User: The target is the addiction module toxin RelE from unclassified Quinella: MQIIPTKKFNDDVEFYIRKKKFLKIHADIKTVTDELEKGNFVGDRLEGLDLPENTAAYKVLVANSSANVGKSHGFRLIYYLAIADEIYLLAIYSKKDDIRVVSDKRIEQLIEILLRPEEE

The starting nanobody, numbered sequentially along its chain, is: QVQLQESGGGLVQAGGSLRLSCAASGSTGIIFITGWYRQAPGKEREFVAGIDWLDITKYADSVKGRFTISRDNDTVYLQMNSLKPEDTAVYYCAATTSGGSTFGGEMDYWGQGTQVTVSS

The two are predicted to dock like this:
């Protein structure tokens, strides 16, 4: 499995480190990526998305160790299982951050951007 | 301002080993990818190996199984085993703080390079 952090995902991480001071977010994310590297697709499969055949999107609950909260009140990590054993990390947001919650439509848009040629 | 300092280059016999080091300093943001590139006289610079901030790695096909990239704190290492004369090149450490970067892609910062010479 090849895990590919996207620009949006890396921007989200930088936001939480720089603006919210969640300095342990790297370790929190690794609890997910360690499972993905083993081929264990943790989290809940998102249903009803308009995705290419033989692909899937998942949402996984992640603890926020910096804020001492567990998975229920921690982060949500969205990832896309693409063809050819590629896993794209699309977004991460804190449940407490309503403005940053990622909708199904936003997820489809992130995947659409990922599948197009690079711009600029 | 990220500054990269390579070390560990030198002269070695074919079949031998070298370990390159790349120490990063001066970063005020996240270094998303650190990579090694090499350039032989009269040839284009080529990607050798990279490691990202989640410790995900990628290798050029020509070095898979012989080279291992790793990170310890702010220092990235390239362990080069079973060296061949065709590995002779100047090896450059490079890094990016751009969240949309990919392995083997555009890099923001470059070291000055270290010569690796493999004699037969």
């Amino acid at each position: 499995m090849q895990i590919i952090p996207t620009k949006k995902f890396n921007d989200d991480v930088e936001f939480y480190i720089r603006k919210k001071k969640f300095l342990k977010i790297h370790a929190d994310i690794k609890t997910v990526t360690d499972e993905l590297e083993k081929g264990n697709f943790v989290g809940d499969r998102l249903e009803g998305l308009d995705l290419p055949e033989n692909t899937a999107a998942y949402k996984v609950l992640v603890a926020n160790s910096s804020a001492n909260v567990g998975k229920s009140h921690g982060f949500r990590l969205i990832y896309y299982l693409a063809i050819a054993d590629e896993i794209y990390l699309l977004a991460i947001y804190s449940k407490k951050d309503d403005i940053r919650v990622v909708s199904d439509k936003r997820i489809e848009q992130l995947i659409e951007i990922l599948l197009r040629p690079e711009e600029e | 301002q990220v500054q990269l300092q390579e070390s560990g280059g030198g002269l070695v016999q074919a079949g031998g080993s070298l370990r390159l080091s790349c120490a990063a300093s001066g970063s005020t943001g996240i270094i998303f990818i650190t990579g090694w590139y090499r350039q032989a006289p009269g040839k284009e610079r080529e990607f050798v190996a990279g490691i990202d901030w989640l410790d995900i790695t990628k290798y050029a096909d020509s070095v898979k199984g012989r080279f291992t990239i790793s990170r310890d704190n702010d220092t990235v290492y390239l362990q080069m085993n079973s060296l061949k004369p065709e590995d002779t090149a100047v090896y450059y450490c490079a890094a990016t703080t751009s969240g949309g970067s990919t392995f083997g892609g555009e890099m923001d910062y470059w070291g000055q390079g270290t010569q690796v010479t493999v004699s037969s």

Advisor: All structures and outcomes here come from computation, not experiment.

User: Is the G29→P variant of the binder predicted to bind the target more strongly?

Advisor: No, it is predicted to bind more weakly. G29 in CDR1 has no lasting target contact, and the proline design has no reliable pose. Lost contacts do not explain this, though proline may restrict the loop's shape.

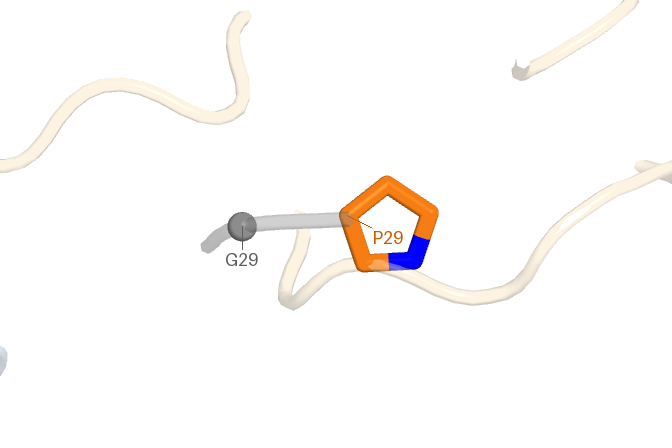
G29→P, with no target residue near enough to draw; close-ups show old side chains in gray, new ones in orange and target residues in blue. Here and below, any dashes link polar atoms that lie close in one sampled model; the description keeps to bonds found in a majority of the models.

User: Is F32→I expected to be affinity-enhancing or affinity-reducing?

Advisor: Expected to be reducing. F32 in CDR1 rests against target N10, whereas with isoleucine the binder cannot be placed confidently. The flat ring may fit this helix better than a smaller, branched side chain.

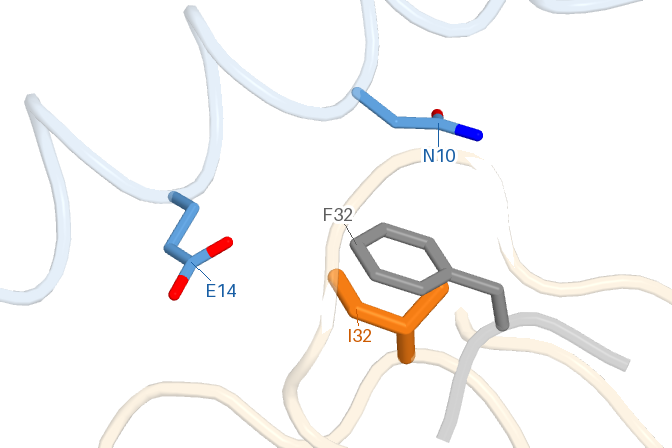
F32→I beside target N10 and E14.

User: Should I expect G99→S to boost binding?

Advisor: Yes, a large boost is predicted, and this design becomes the incumbent. G99 in CDR3 makes a backbone hydrogen bond to target N10. Serine keeps it, packs against N10 and adds a hydrogen bond to target D11. Its small hydroxyl seems well suited to reaching that carboxylate without crowding the helix.

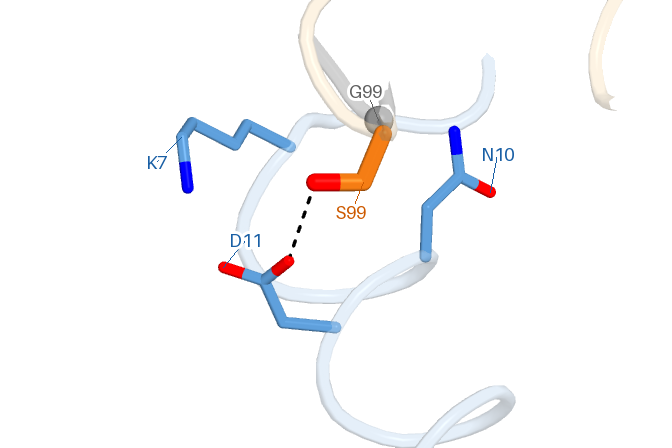
G99→S with target K7, N10 and D11.

User: State whether I30→V/F32→K is favourable or unfavourable for binding.

Advisor: Strongly unfavourable, by prediction. In the incumbent's CDR1, I30 lies against target E14 and I17, and F32 against target N10 and E14. The variant has no dependable pose. Shortening one hydrophobic side chain and charging the other probably erodes this packing, but their shares cannot be separated.

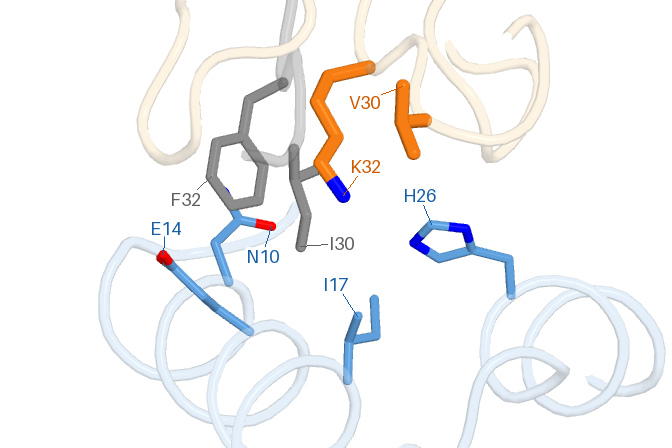
I30→V/F32→K near target N10, E14, I17 and H26.

User: Is the D52→N variant predicted to bind more strongly?

Advisor: Yes, stronger binding is predicted, so N52 joins S99 in the incumbent. This CDR2 residue only grazes target P5 before and after, so the contacts do not explain the gain. A neutral amide may cost less than a carboxylate to shield from water.

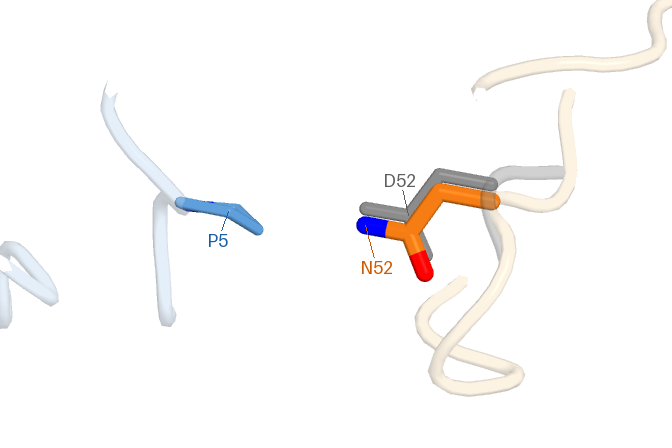
D52→N next to target P5.

User: On this incumbent, is G29→P expected to enhance or reduce affinity?

Advisor: Expected to do neither, so glycine stays. Either residue just brushes target R18, although the proline design loses the backbone hydrogen bond between binder T28 and R18. The earlier penalty for proline apparently depends on the surrounding sequence.

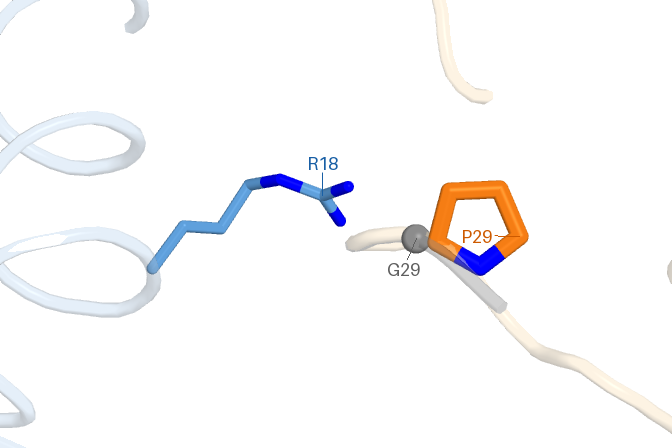
G29→P beside target R18.

User: Should I expect F32→L/S99→R to boost binding?

Advisor: No, expect a steep decline. Binder F32 covers target N10 and E14, while S99 hydrogen-bonds to target N10 and D11. The variant's placement is too uncertain to assign contacts. Losing the ring, adding a long charged side chain, or both could be responsible.

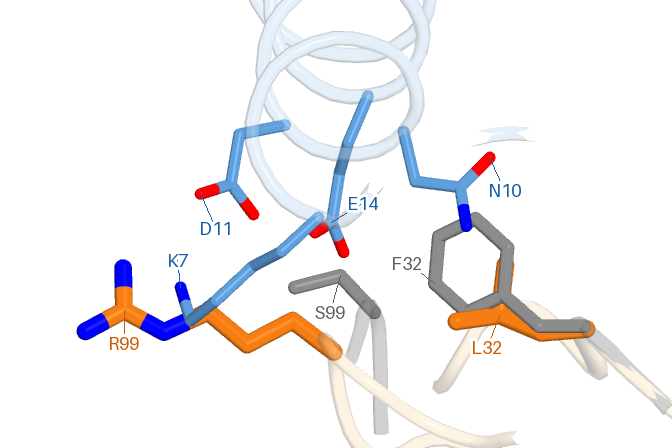
F32→L/S99→R laid onto the incumbent's pose, with target K7, N10, D11 and E14.

User: State whether I56→H/G100→E is favourable or unfavourable.

Advisor: Predicted to be very unfavourable. In CDR2, histidine keeps isoleucine's contact with target I3, adds packing against target T33 and hydrogen-bonds to target E37. In CDR3, glutamate leans on target K7, which glycine hardly reaches. However, the salt bridge from binder D55 to target K30 disappears. That loss may outweigh the additions, though neither mutation is isolated.

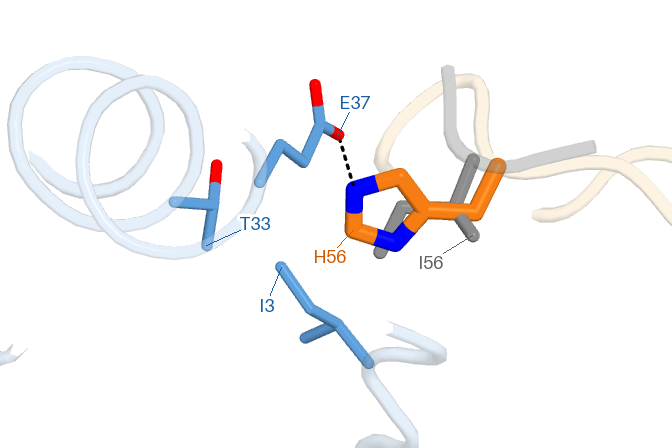
I56→H with target I3, T33 and E37.

User: Is the L54→Q variant predicted to bind more strongly?

Advisor: No, predicted binding is much weaker. L54 in CDR2 sits against target I29, and glutamine leaves no trustworthy pose. A polar amide is probably a poor partner for this hydrophobic patch.

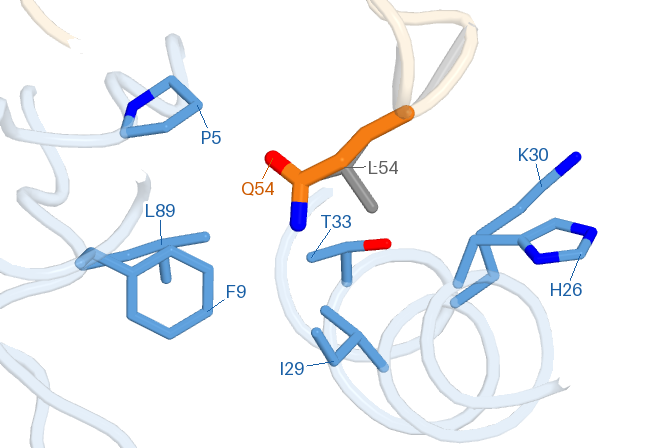
L54→Q laid onto the incumbent's pose, among target residues including F9, H26, I29 and L89.

User: Is G100→W expected to be affinity-enhancing or affinity-reducing?

Advisor: Expected to be sharply reducing. Tryptophan packs against target K7 where glycine only skims it, so the contacts alone do not account for the drop. CDR3 may need glycine's small size or backbone freedom here, which would also fit the poor result of the design carrying E100.

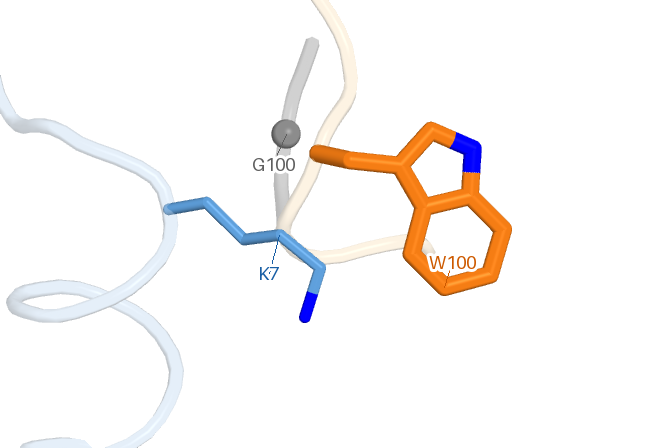
G100→W beside target K7.

User: Should I expect F32→Y/L54→V to boost binding?

Advisor: No, expect a large decline. The incumbent sets F32 against target N10 and E14, and L54 against target I29, but the variant cannot be positioned reliably. Tyrosine's extra hydroxyl may fit badly, or valine may be too short to reach its partner. Even conservative mutations can be costly as a pair.

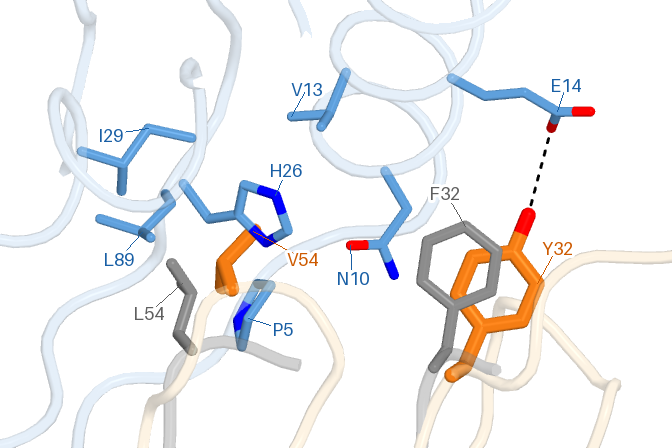
F32→Y/L54→V among target residues including N10, E14, H26 and I29.

User: State whether I30→T/S99→G is favourable or unfavourable.

Advisor: Markedly unfavourable in the prediction. Threonine puts a polar group where binder I30 meets target E14 and I17, and glycine removes the hydroxyl that bonds to target D11. No convincing pose emerges. The mutation at 99 undoes an earlier gain, but this pair cannot show what threonine costs.

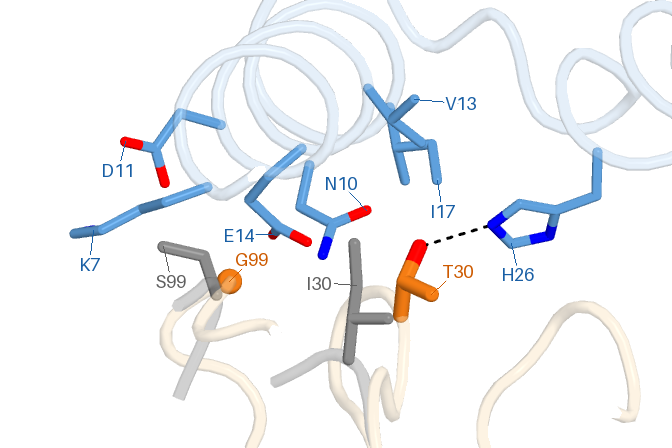
I30→T/S99→G with target residues including N10, D11, E14 and I17.

User: Is the variant with I30→T alone predicted to bind more strongly?

Advisor: No, it is predicted to bind far more weakly. Threonine trades packing against target E14 and I17 for a hydrogen bond to E14. Elsewhere, binder L54 gains contact with target H26, but binder W53 and S99 lose their packing against target I29 and N10, respectively. The hydrogen bond seems a poor replacement for isoleucine's nonpolar bulk.

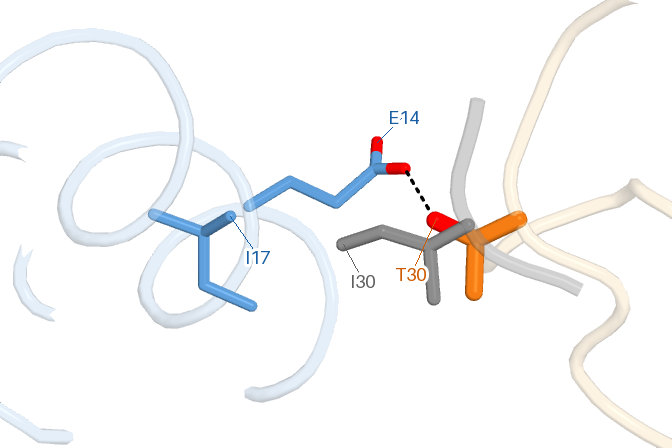
I30→T with target E14 and I17.

User: Is S99→R by itself expected to enhance or reduce affinity?

Advisor: Expected to reduce it greatly. Arginine keeps the backbone bond to target N10, lies along target N10, D11 and E14, and replaces serine's hydrogen bond to D11 with salt bridges to D11 and E14. It also brings its positive charge close to target K7. That repulsion, with the cost of confining a long side chain, may outweigh the salt bridges.

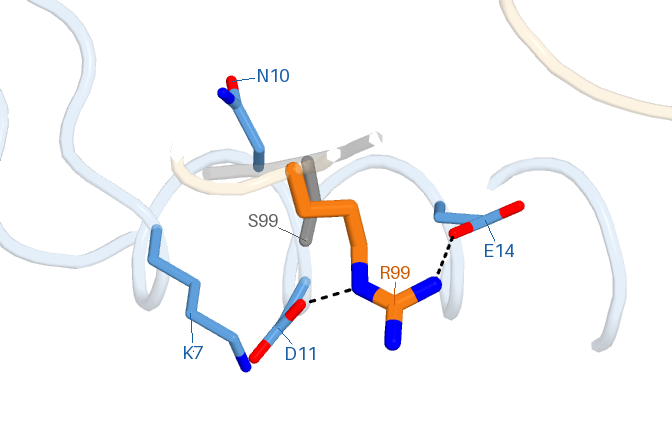
S99→R among target K7, N10, D11 and E14.

User: Should I expect N52→D/S99→A to boost binding?

Advisor: No, expect a major decline. Binder position 52 regains its charge and still scarcely meets target P5. Alanine retains serine's backbone bond and packing with target N10 but cannot hydrogen-bond to target D11. Both mutations plausibly contribute, since each removes a feature of an earlier gain.

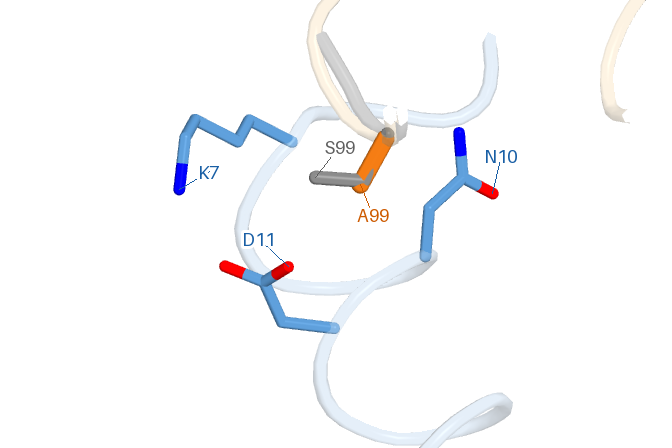
S99→A with target K7, N10 and D11.

User: State whether W53→Y/S101→G is favourable or unfavourable.

Advisor: Predicted to be highly favourable, making this design the incumbent. W53 in CDR2 hydrogen-bonds to target N10 and touches target F9, V13, H26 and I29. Tyrosine also bonds to N10, while packing against N10 and V13. Position 101 in CDR3 has no stable target contact either way.

Binder L54 gains contact with target H26, while binder T28 loses its backbone bond to target R18 and F32 its packing against target E14. The smaller ring may seat CDR2 better, or glycine may relax CDR3, but neither mutation can take the credit alone.

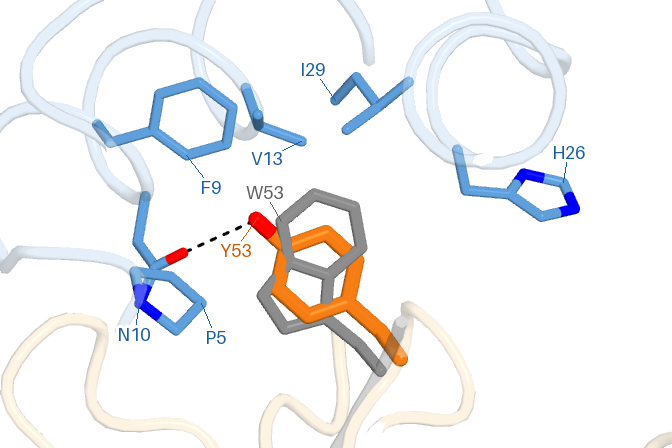
W53→Y with target P5, F9, N10, V13, H26 and I29.

User: Which design is best overall?

Advisor: The best carries D52→N/W53→Y/G99→S/S101→G: QVQLQESGGGLVQAGGSLRLSCAASGSTGIIFITGWYRQAPGKEREFVAGINYLDITKYADSVKGRFTISRDNDTVYLQMNSLKPEDTAVYYCAATTSSGGTFGGEMDYWGQGTQVTVSS

Its interface is modelled with confidence, and its predicted binding is far better than the starting nanobody's.

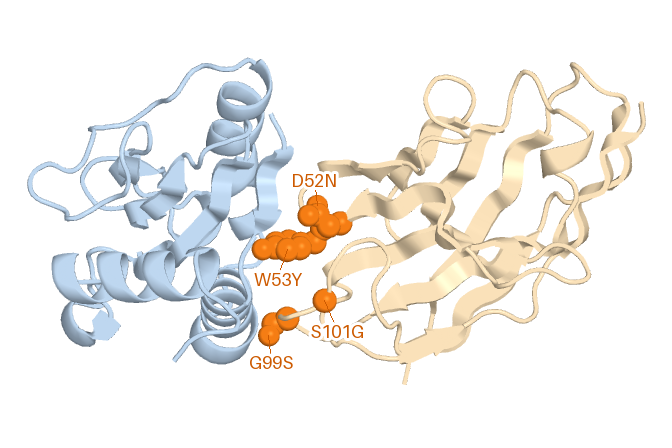
The whole final complex, with the target pale blue, the binder pale orange and side chains that differ from the start as orange spheres.

User: What does this target want from a binder?

Advisor: The predictions favour a binder that engages target N10 with all three loops, through F32, Y53 and S99. At binder position 99 they prefer a small hydroxyl that reaches target D11 over glycine or arginine. In CDR1 they favour hydrophobic I30 against target E14 and I17, and phenylalanine at 32.

In CDR2 they favour neutral asparagine at 52, leucine at 54 against target H26 and I29, and tyrosine at 53, assessed only together with G101. The best design also retains acidic D55 opposite target K30 and nonpolar I56 against target I3.

The predictions argue against polar replacements at binder positions 30 and 54, replacing F32, and bulk at 99 or 100. Extra contacts alone are a poor guide, since several designs gain them while their predicted binding falls.